Editing a nanobody against a coil-containing protein

The target is a coil-containing protein, possibly a single domain of a larger chain, and the binder is a nanobody.

Target sequence: MKKYPQEKFNSVNQYMNELEETIEILELEISRLKIWRNENFFHNGTAIGHMNMEYRTRLKKEVARLREELKDRDETRKLFDSTYEK

Starting nanobody: QVQLQESGGGLVQAGGSLRLSCAVSGSTSGIDNMDWYRQAPGKQRELVASLASDGTTGYADSVKGRFTITRDNAKNTVYLQMNSLKPEDTAVYYCHADFDVRARDIEDFDYWGQGTQVTVSS

Here is the predicted structure of the unmutated complex.
Amino acid sequence: MKKYPQEKFNSVNQYMNELEETIEILELEISRLKIWRNENFFHNGTAIGHMNMEYRTRLKKEVARLREELKDRDETRKLFDSTYEK
Amino acid sequence: QVQLQESGGGLVQAGGSLRLSCAVSGSTSGIDNMDWYRQAPGKQRELVASLASDGTTGYADSVKGRFTITRDNAKNTVYLQMNSLKPEDTAVYYCHADFDVRARDIEDFDYWGQGTQVTVSS
Repeated sequence: MKKYPQEKFNSVNQYMNELEETIEILELEISRLKIWRNENFFHNGTAIGHMNMEYRTRLKKEVARLREELKDRDETRKLFDSTYEK
Repeated sequence: QVQLQESGGGLVQAGGSLRLSCAVSGSTSGIDNMDWYRQAPGKQRELVASLASDGTTGYADSVKGRFTITRDNAKNTVYLQMNSLKPEDTAVYYCHADFDVRARDIEDFDYWGQGTQVTVSS
């Protein structure tokens, strides 16, 4: 019988929690930039407006990347659960 | 994947009208805003009209009262009705889809059409 590798499991759980917290922070910033756009609609054509919307797009891509990494780590955690007796 | 196709551009006399269409194909789940931008030669692309998923609209000052953005959900098509056209409205008009960060099965969150030329003669 394989022993349950608790230290590795705890490290994965801690990392997943950090990813979830980072995602939440970035999603709040994405929302704030949408509010800024709605309030500053006529100024989106300015250099600052273009920069803020490009930044918002980069944040969305980073969140998508982090969500994929979270999914990969969750699949690894599920393999631990299915491989080891508790 | 998502594709946007504009149509309805052309040559029109000042004071005339045009209706632009933007057909959306692929996954439309998670669209946060549909927008119309325009770009005149040598200028930056500017936001002209926006329609949020909750129905809220916004317009640039230069087009308020003359342009109207609408959506037909059954056809997955967004329209820009342009009335009282001026030579200053001459530009390539682009449809843009802004996806919510939680949208699934997409590679990007910002999609652009190829553009349709609008030319307003005096």

The site is mostly helical. It is rich in positive side chains, including Lys34, Arg37, Arg56, Lys60 and Arg67, with nonpolar surface at Ile30, Phe41, Met53, Val63 and Ala64. Both chains are numbered sequentially, without an antibody numbering scheme.

Every structure here, and every gain, loss or tie, is a computational estimate rather than a measurement. Each mutant is made from and compared with the baseline, the best design so far, and all edits are in the nanobody.

Which way do you think Ser50→Ile/Asp98→Ser/Arg102→Leu/Asp110→Arg pushes the affinity? Result: Down, and far down, by prediction. In the baseline, CDR2's Ser50 hydrogen-bonds to target Arg37 and lies against Phe41. In CDR3, Asp98 forms salt bridges with target Arg37, Arg56 and Lys60, Arg102 pairs with target Glu27, and Asp110 hydrogen-bonds to target Thr57. The mutant has no reliable pose, and no single edit can be blamed.

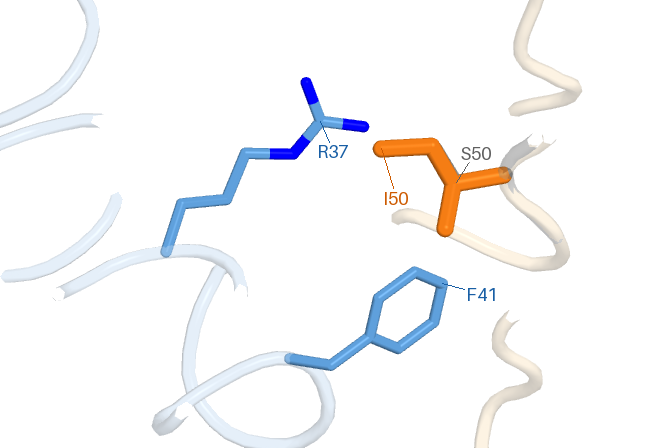
Ser50→Ile overlaid on the baseline pose near target Arg37 and Phe41, with the old side chain gray, the new one orange and target residues blue. These views use one predicted model apiece and draw its polar contacts as dashes; only those that persist from model to model count as bonds in the text.

Is the Ser50→Phe mutant a poorer binder than the baseline? Result: No, it is predicted to be about equivalent. The ring rests on target Asn38 and Phe42, replacing serine's contacts with Arg37 and Phe41. Binder Asn33 gains a hydrogen bond to target Asn38, while binder Asp98 loses its bridge to target Arg37. Gains and losses seem to cancel, and Ser50 stays.

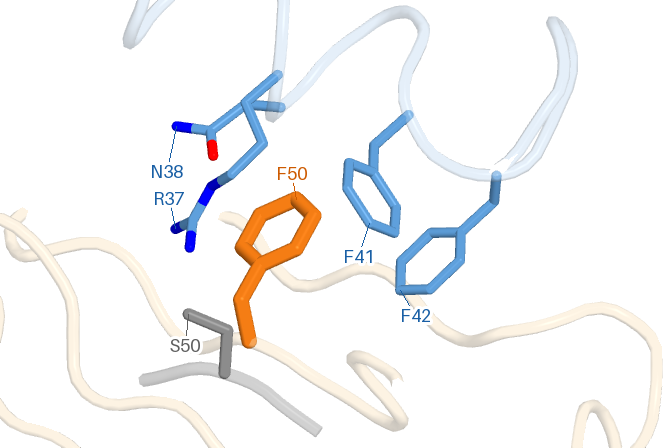
Ser50→Phe with target Arg37, Asn38, Phe41 and Phe42.

Is binding enhanced by Asp35→Lys? Result: No, predicted binding is greatly diminished. This CDR1 aspartate forms a salt bridge with target Arg37. Lysine would set one positive charge against another, which probably explains why no convincing complex emerges.

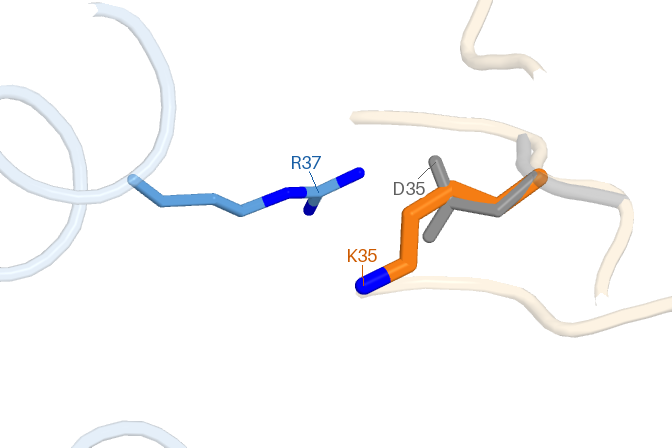
Asp35→Lys overlaid on the baseline pose beside target Arg37.

What does Asp98→Trp do to binding? Result: It sharply weakens modelled binding. The small acid sits among target Arg37, Arg56 and Lys60. Tryptophan removes the charge and brings a large, rigid ring, and the pose becomes uncertain. This mutant alone cannot tell us which change matters more.

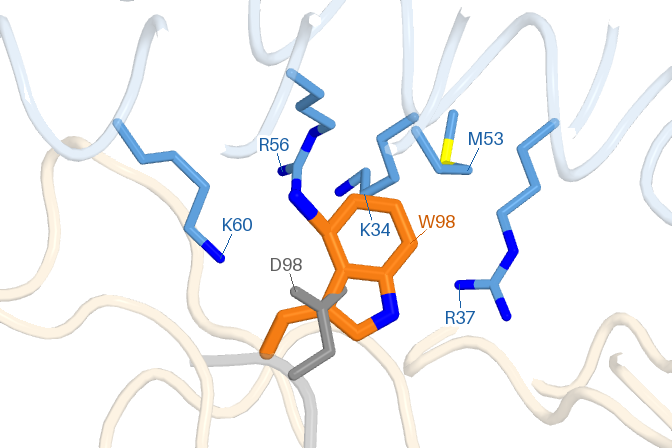
Asp98→Trp with target Lys34, Arg37, Met53, Arg56 and Lys60.

Would you expect Gly58→Trp to move the affinity up or down? Result: Neither, it seems from the prediction. In CDR2, Gly58 only grazes target Phe41. Tryptophan settles against that ring, but binder Asp98 loses its bridge to target Arg37. There is evidently room for a side chain here, though this one earns no net gain and is not kept.

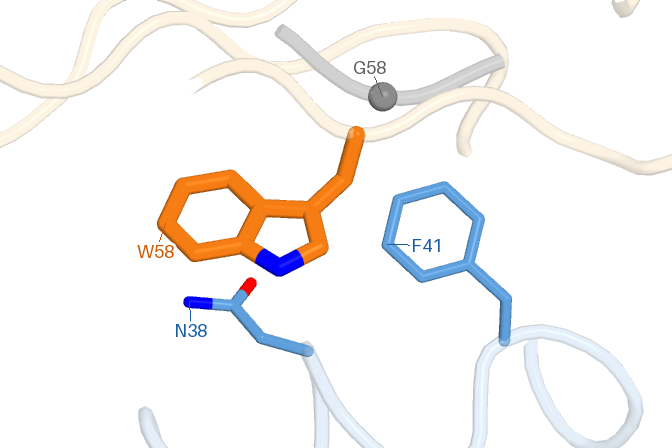
Gly58→Trp with target Asn38 and Phe41.

Does Asp35→Thr/Gly58→Asp/Tyr59→Arg/Phe109→Val make a poorer binder than the baseline? Result: Yes, a far poorer one by prediction. The edits remove the acid facing target Arg37, put charges at two CDR2 positions that skim target Phe41, and shrink the CDR3 ring lying on target Lys60, Lys61 and Ala64. Any of these could contribute, and there is no dependable pose to inspect.

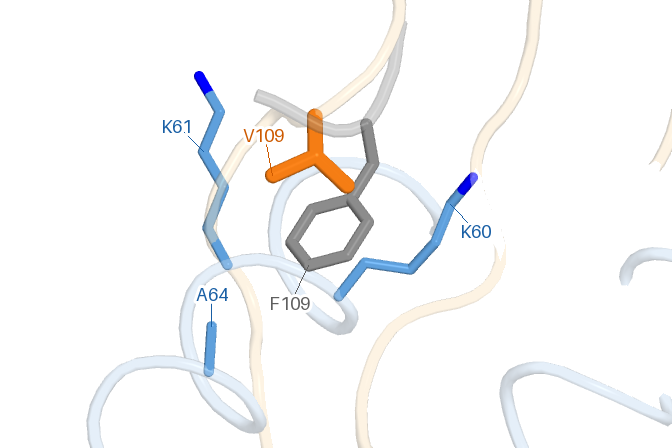
Phe109→Val overlaid on the baseline pose near target Lys60, Lys61 and Ala64.

Is binding enhanced by Phe109→Val alone? Result: No, computed binding is diminished. Phenylalanine covers target Ala64 and lies along Lys60 and Lys61, whose long carbon stems offer nonpolar surface. Valine is probably too short to span that patch, and the mutant finds no trustworthy pose. The decline is smaller than with all four edits, suggesting that the other three together add harm.

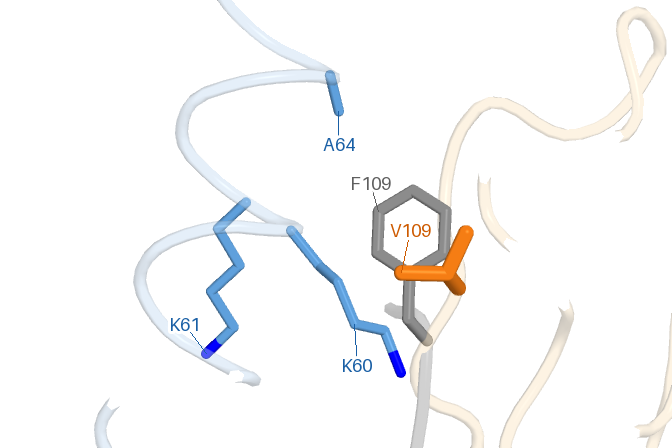
Phe109→Val with target Lys60, Lys61 and Ala64.

What does Asp98→Ser do to binding by itself? Result: Nothing notable; predicted binding holds steady. Serine trades the salt bridges for a hydrogen bond to target Lys60. Binder Asp32 picks up a bridge to that lysine, perhaps compensating, though it no longer nestles against target Lys34. The charge at 98 thus looks dispensable here, which points to bulk as tryptophan's problem. Nor does this edit alone explain the first mutant's decline. The baseline keeps Asp98.

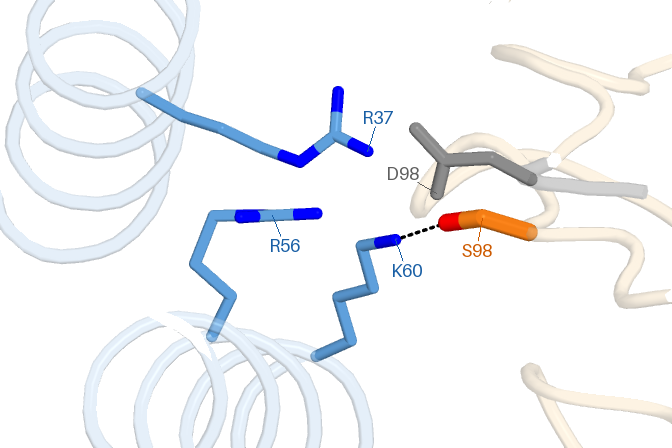
Asp98→Ser with target Arg37, Arg56 and Lys60.

What is your guess for Gly58→Ile, affinity up or down? Result: Up, in the prediction. Where glycine offered almost nothing, isoleucine presses against target Asn38. The framework also engages more: binder Glu46 meets target Asn44, while binder Leu47 gains a backbone hydrogen bond to Asn44 and contact with target Arg37. The bridge from binder Asp98 to Arg37 is lost, as with tryptophan, so the advantage may be that a compact, branched side chain seats this face better. Ile58 joins the baseline.

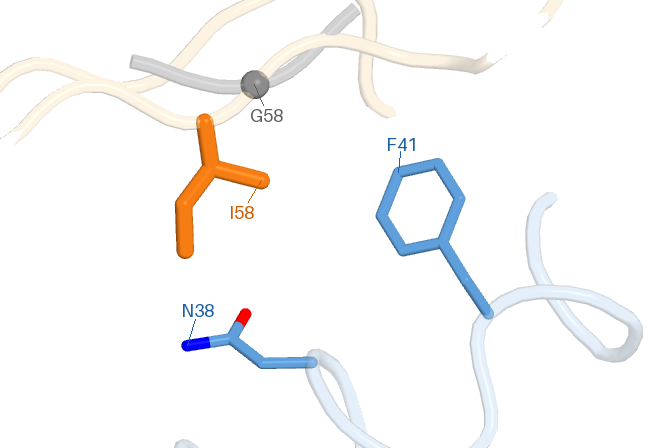
Gly58→Ile with target Asn38 and Phe41.

Is the Asp98→Arg mutant a poorer binder than this baseline? Result: Yes, it is predicted to be much poorer. Asp98 still bridges target Arg56 and Lys60, and arginine would push a long, positive side chain between them. No credible pose results. With serine tolerated and tryptophan not, both size and repulsion are plausible causes.

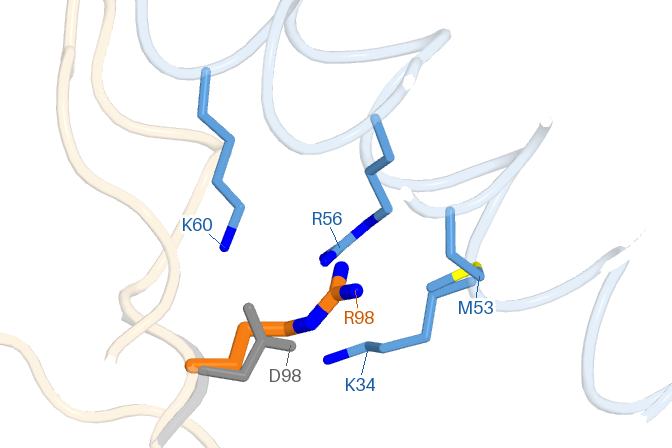
Asp98→Arg overlaid on the baseline pose among target Lys34, Met53, Arg56 and Lys60.

Does Phe109→Tyr enhance binding? Result: Yes, modelled binding is enhanced. Tyrosine keeps phenylalanine's contacts with target Lys60 and Ala64, including a backbone hydrogen bond to Lys60. It also reaches target Val63 and hydrogen-bonds to Arg67. Elsewhere, binder Ile58 now meets target Phe41, while a few contacts lapse, including binder Val101's with target Val63. Keeping the ring while adding a polar tip likely suits a nonpolar patch bordered by arginine. Tyr109 is carried forward.

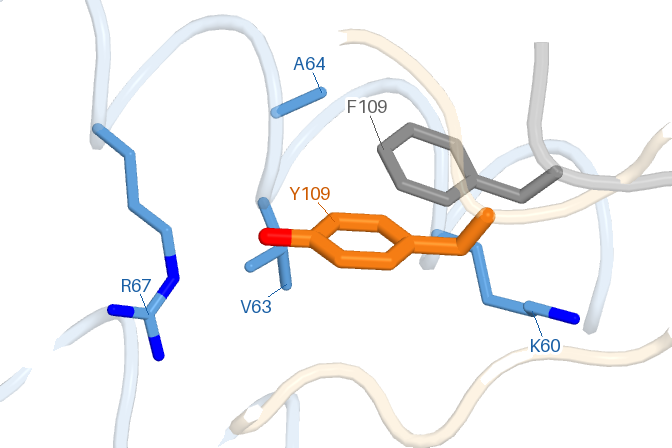
Phe109→Tyr with target Lys60, Val63, Ala64 and Arg67.

What does Asp98→Gly/Phe99→Leu/Arg102→Trp/Glu107→Asp do to binding? Result: It greatly weakens predicted binding. Of these CDR3 residues, only Asp98 holds firm contacts, with target Arg56 and Lys60. Phe99 brushes target Lys60, Arg102 skirts target Glu27 and Arg67, and Glu107 just reaches target Ala64. The mutant has no settled pose. Since serine was tolerated at 98, an altered loop shape may matter more than the lost charge, but the edits cannot be separated.

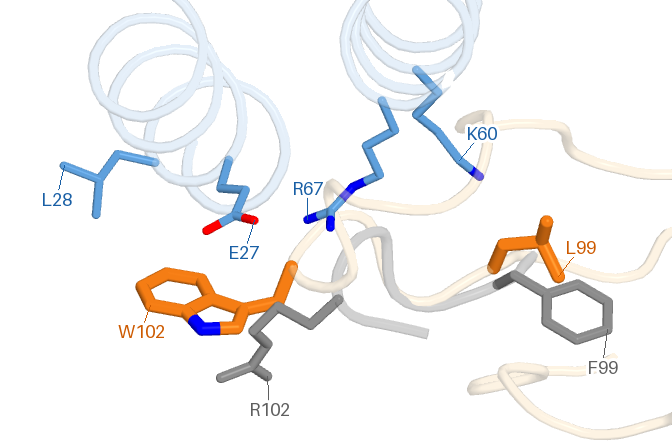
Arg102→Trp and Phe99→Leu overlaid on the baseline pose near target Glu27, Leu28, Lys60 and Arg67.

Would you say Arg104→Tyr raises or lowers the affinity? Result: It lowers the computed affinity. Neither side chain at this CDR3 position touches the target consistently, so the effect appears indirect. Binder Tyr109 loses target Val63 and Arg67, and binder Asp110 slips off target Lys60. Polar contacts form elsewhere, including those from binder Asp35 and Ser50 to target Arg37, but apparently do not make up the difference.

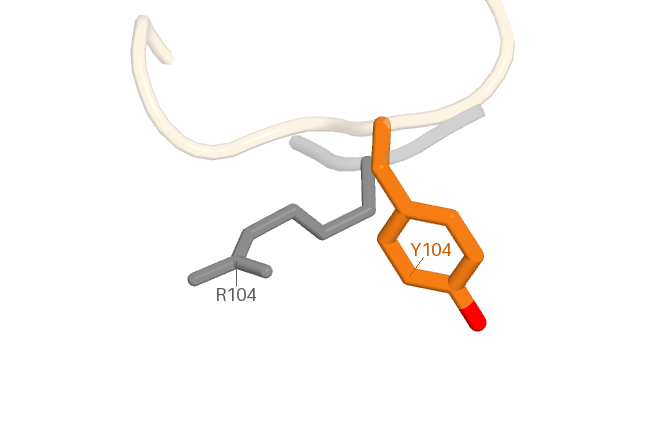
Arg104→Tyr, with the baseline binder overlaid on the mutant's pose and no target residue near enough to draw.

Is the Asn33→Thr/Asp54→Ser/Phe99→Met/Ile106→Val mutant a poorer binder than the baseline? Result: No, it is predicted to be a better one. In CDR1, Thr33 keeps asparagine's hydrogen bond to target Lys34 and also packs against it. Position 54 in CDR2 and position 106 in CDR3 have no lasting target contact before or after, and position 99 loses its faint touch on target Lys60. Binder Tyr37 now meets target Met53, binder Asp98 bridges target Lys34, and binder Arg104 lies against target Arg67, although binder Tyr109 gives up its backbone hydrogen bond. The credit belongs to the set, and all four edits enter the baseline.

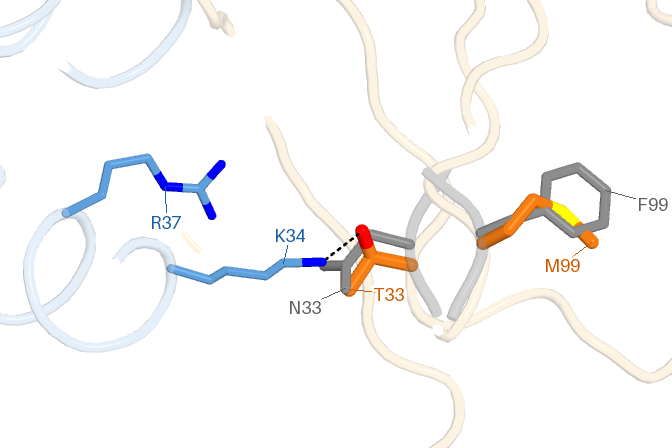
Asn33→Thr and Phe99→Met with target Lys34 and Arg37.

Is binding enhanced by Asp32→Tyr? Result: No, it is heavily diminished in the model. This CDR1 aspartate pairs with target Lys34. Tyrosine cannot form that salt bridge and needs much more room, and either change could explain the lack of a reliable pose.

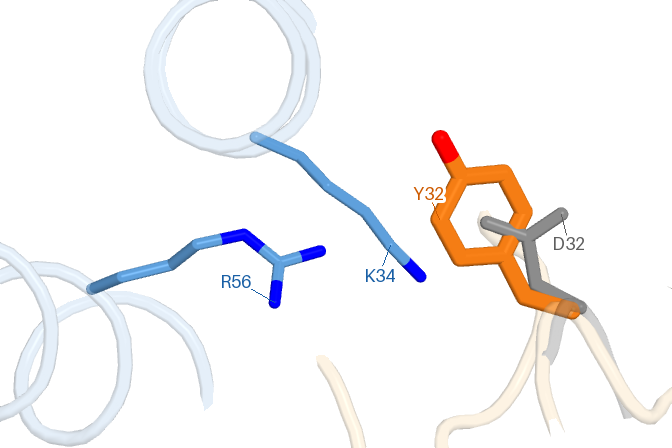
Asp32→Tyr overlaid on the baseline pose near target Lys34 and Arg56.

What does Asp32→Asn/Tyr59→Phe/Val101→Ile/Tyr109→Leu do to binding? Result: It severely weakens predicted binding, leaving no clear pose. Asn32 lacks the charge that pairs with target Lys34, and Phe59 drops a hydroxyl from a residue that only skims target Phe41. Ile101 enlarges a side chain already fitted against target Glu27, Ile30 and Lys60. Leu109 lacks both the ring and the hydroxyl that reaches target Arg67. Earlier mutants cast suspicion on positions 32 and 109, but these particular edits are never tested alone.

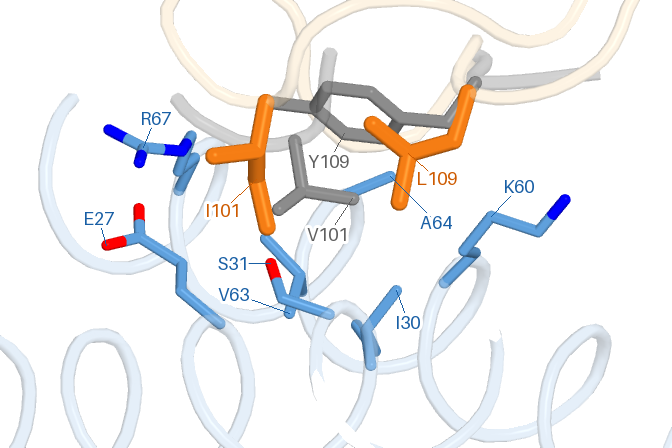
Val101→Ile and Tyr109→Leu overlaid on the baseline pose near target Glu27, Ile30, Lys60, Val63, Ala64 and Arg67.

The best design overall carries Asn33→Thr/Asp54→Ser/Gly58→Ile/Phe99→Met/Ile106→Val/Phe109→Tyr. It is predicted to bind far better than the starting nanobody, with a confidently modelled interface.

Final nanobody: QVQLQESGGGLVQAGGSLRLSCAVSGSTSGIDTMDWYRQAPGKQRELVASLASSGTTIYADSVKGRFTITRDNAKNTVYLQMNSLKPEDTAVYYCHADMDVRARDVEDYDYWGQGTQVTVSS

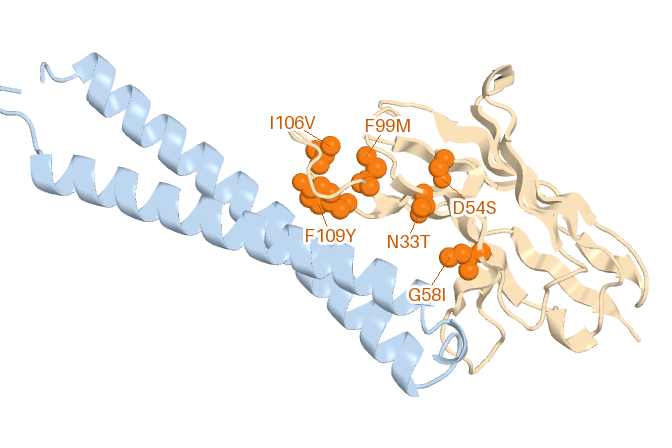
The whole final complex, with the target pale blue, the binder pale orange and side chains that differ from the start as orange spheres.

So what does this target want? The predictions favor small acidic side chains facing its positive charges: binder Asp32 at target Lys34, Asp98 among target Lys34, Arg56 and Lys60, and Asp108 and Asp110 at target Lys61 and Lys60, respectively. Serine can stand in at 98, at least in the starting design.

They also favor well-fitted packing. Binder position 109 does best with an aromatic ring over target Lys60, Val63 and Ala64, with a hydroxyl for Arg67. Position 58 does best with a branched nonpolar side chain against target Asn38 and Phe41. Binder Val101 on target Ile30, Thr33 on target Lys34, and the framework's Leu47, Tyr37 and Gln44 on target Phe41, Met53 and His50 complete the interface, though their individual worth is untested.

The predictions argue against positive charge at binder positions 35 and 98, bulky rings at 32 and 98, and shrinking 109. They also favor leaving binder Arg104 in place rather than swapping in tyrosine, a reminder that a CDR3 residue can matter even without a steady contact of its own.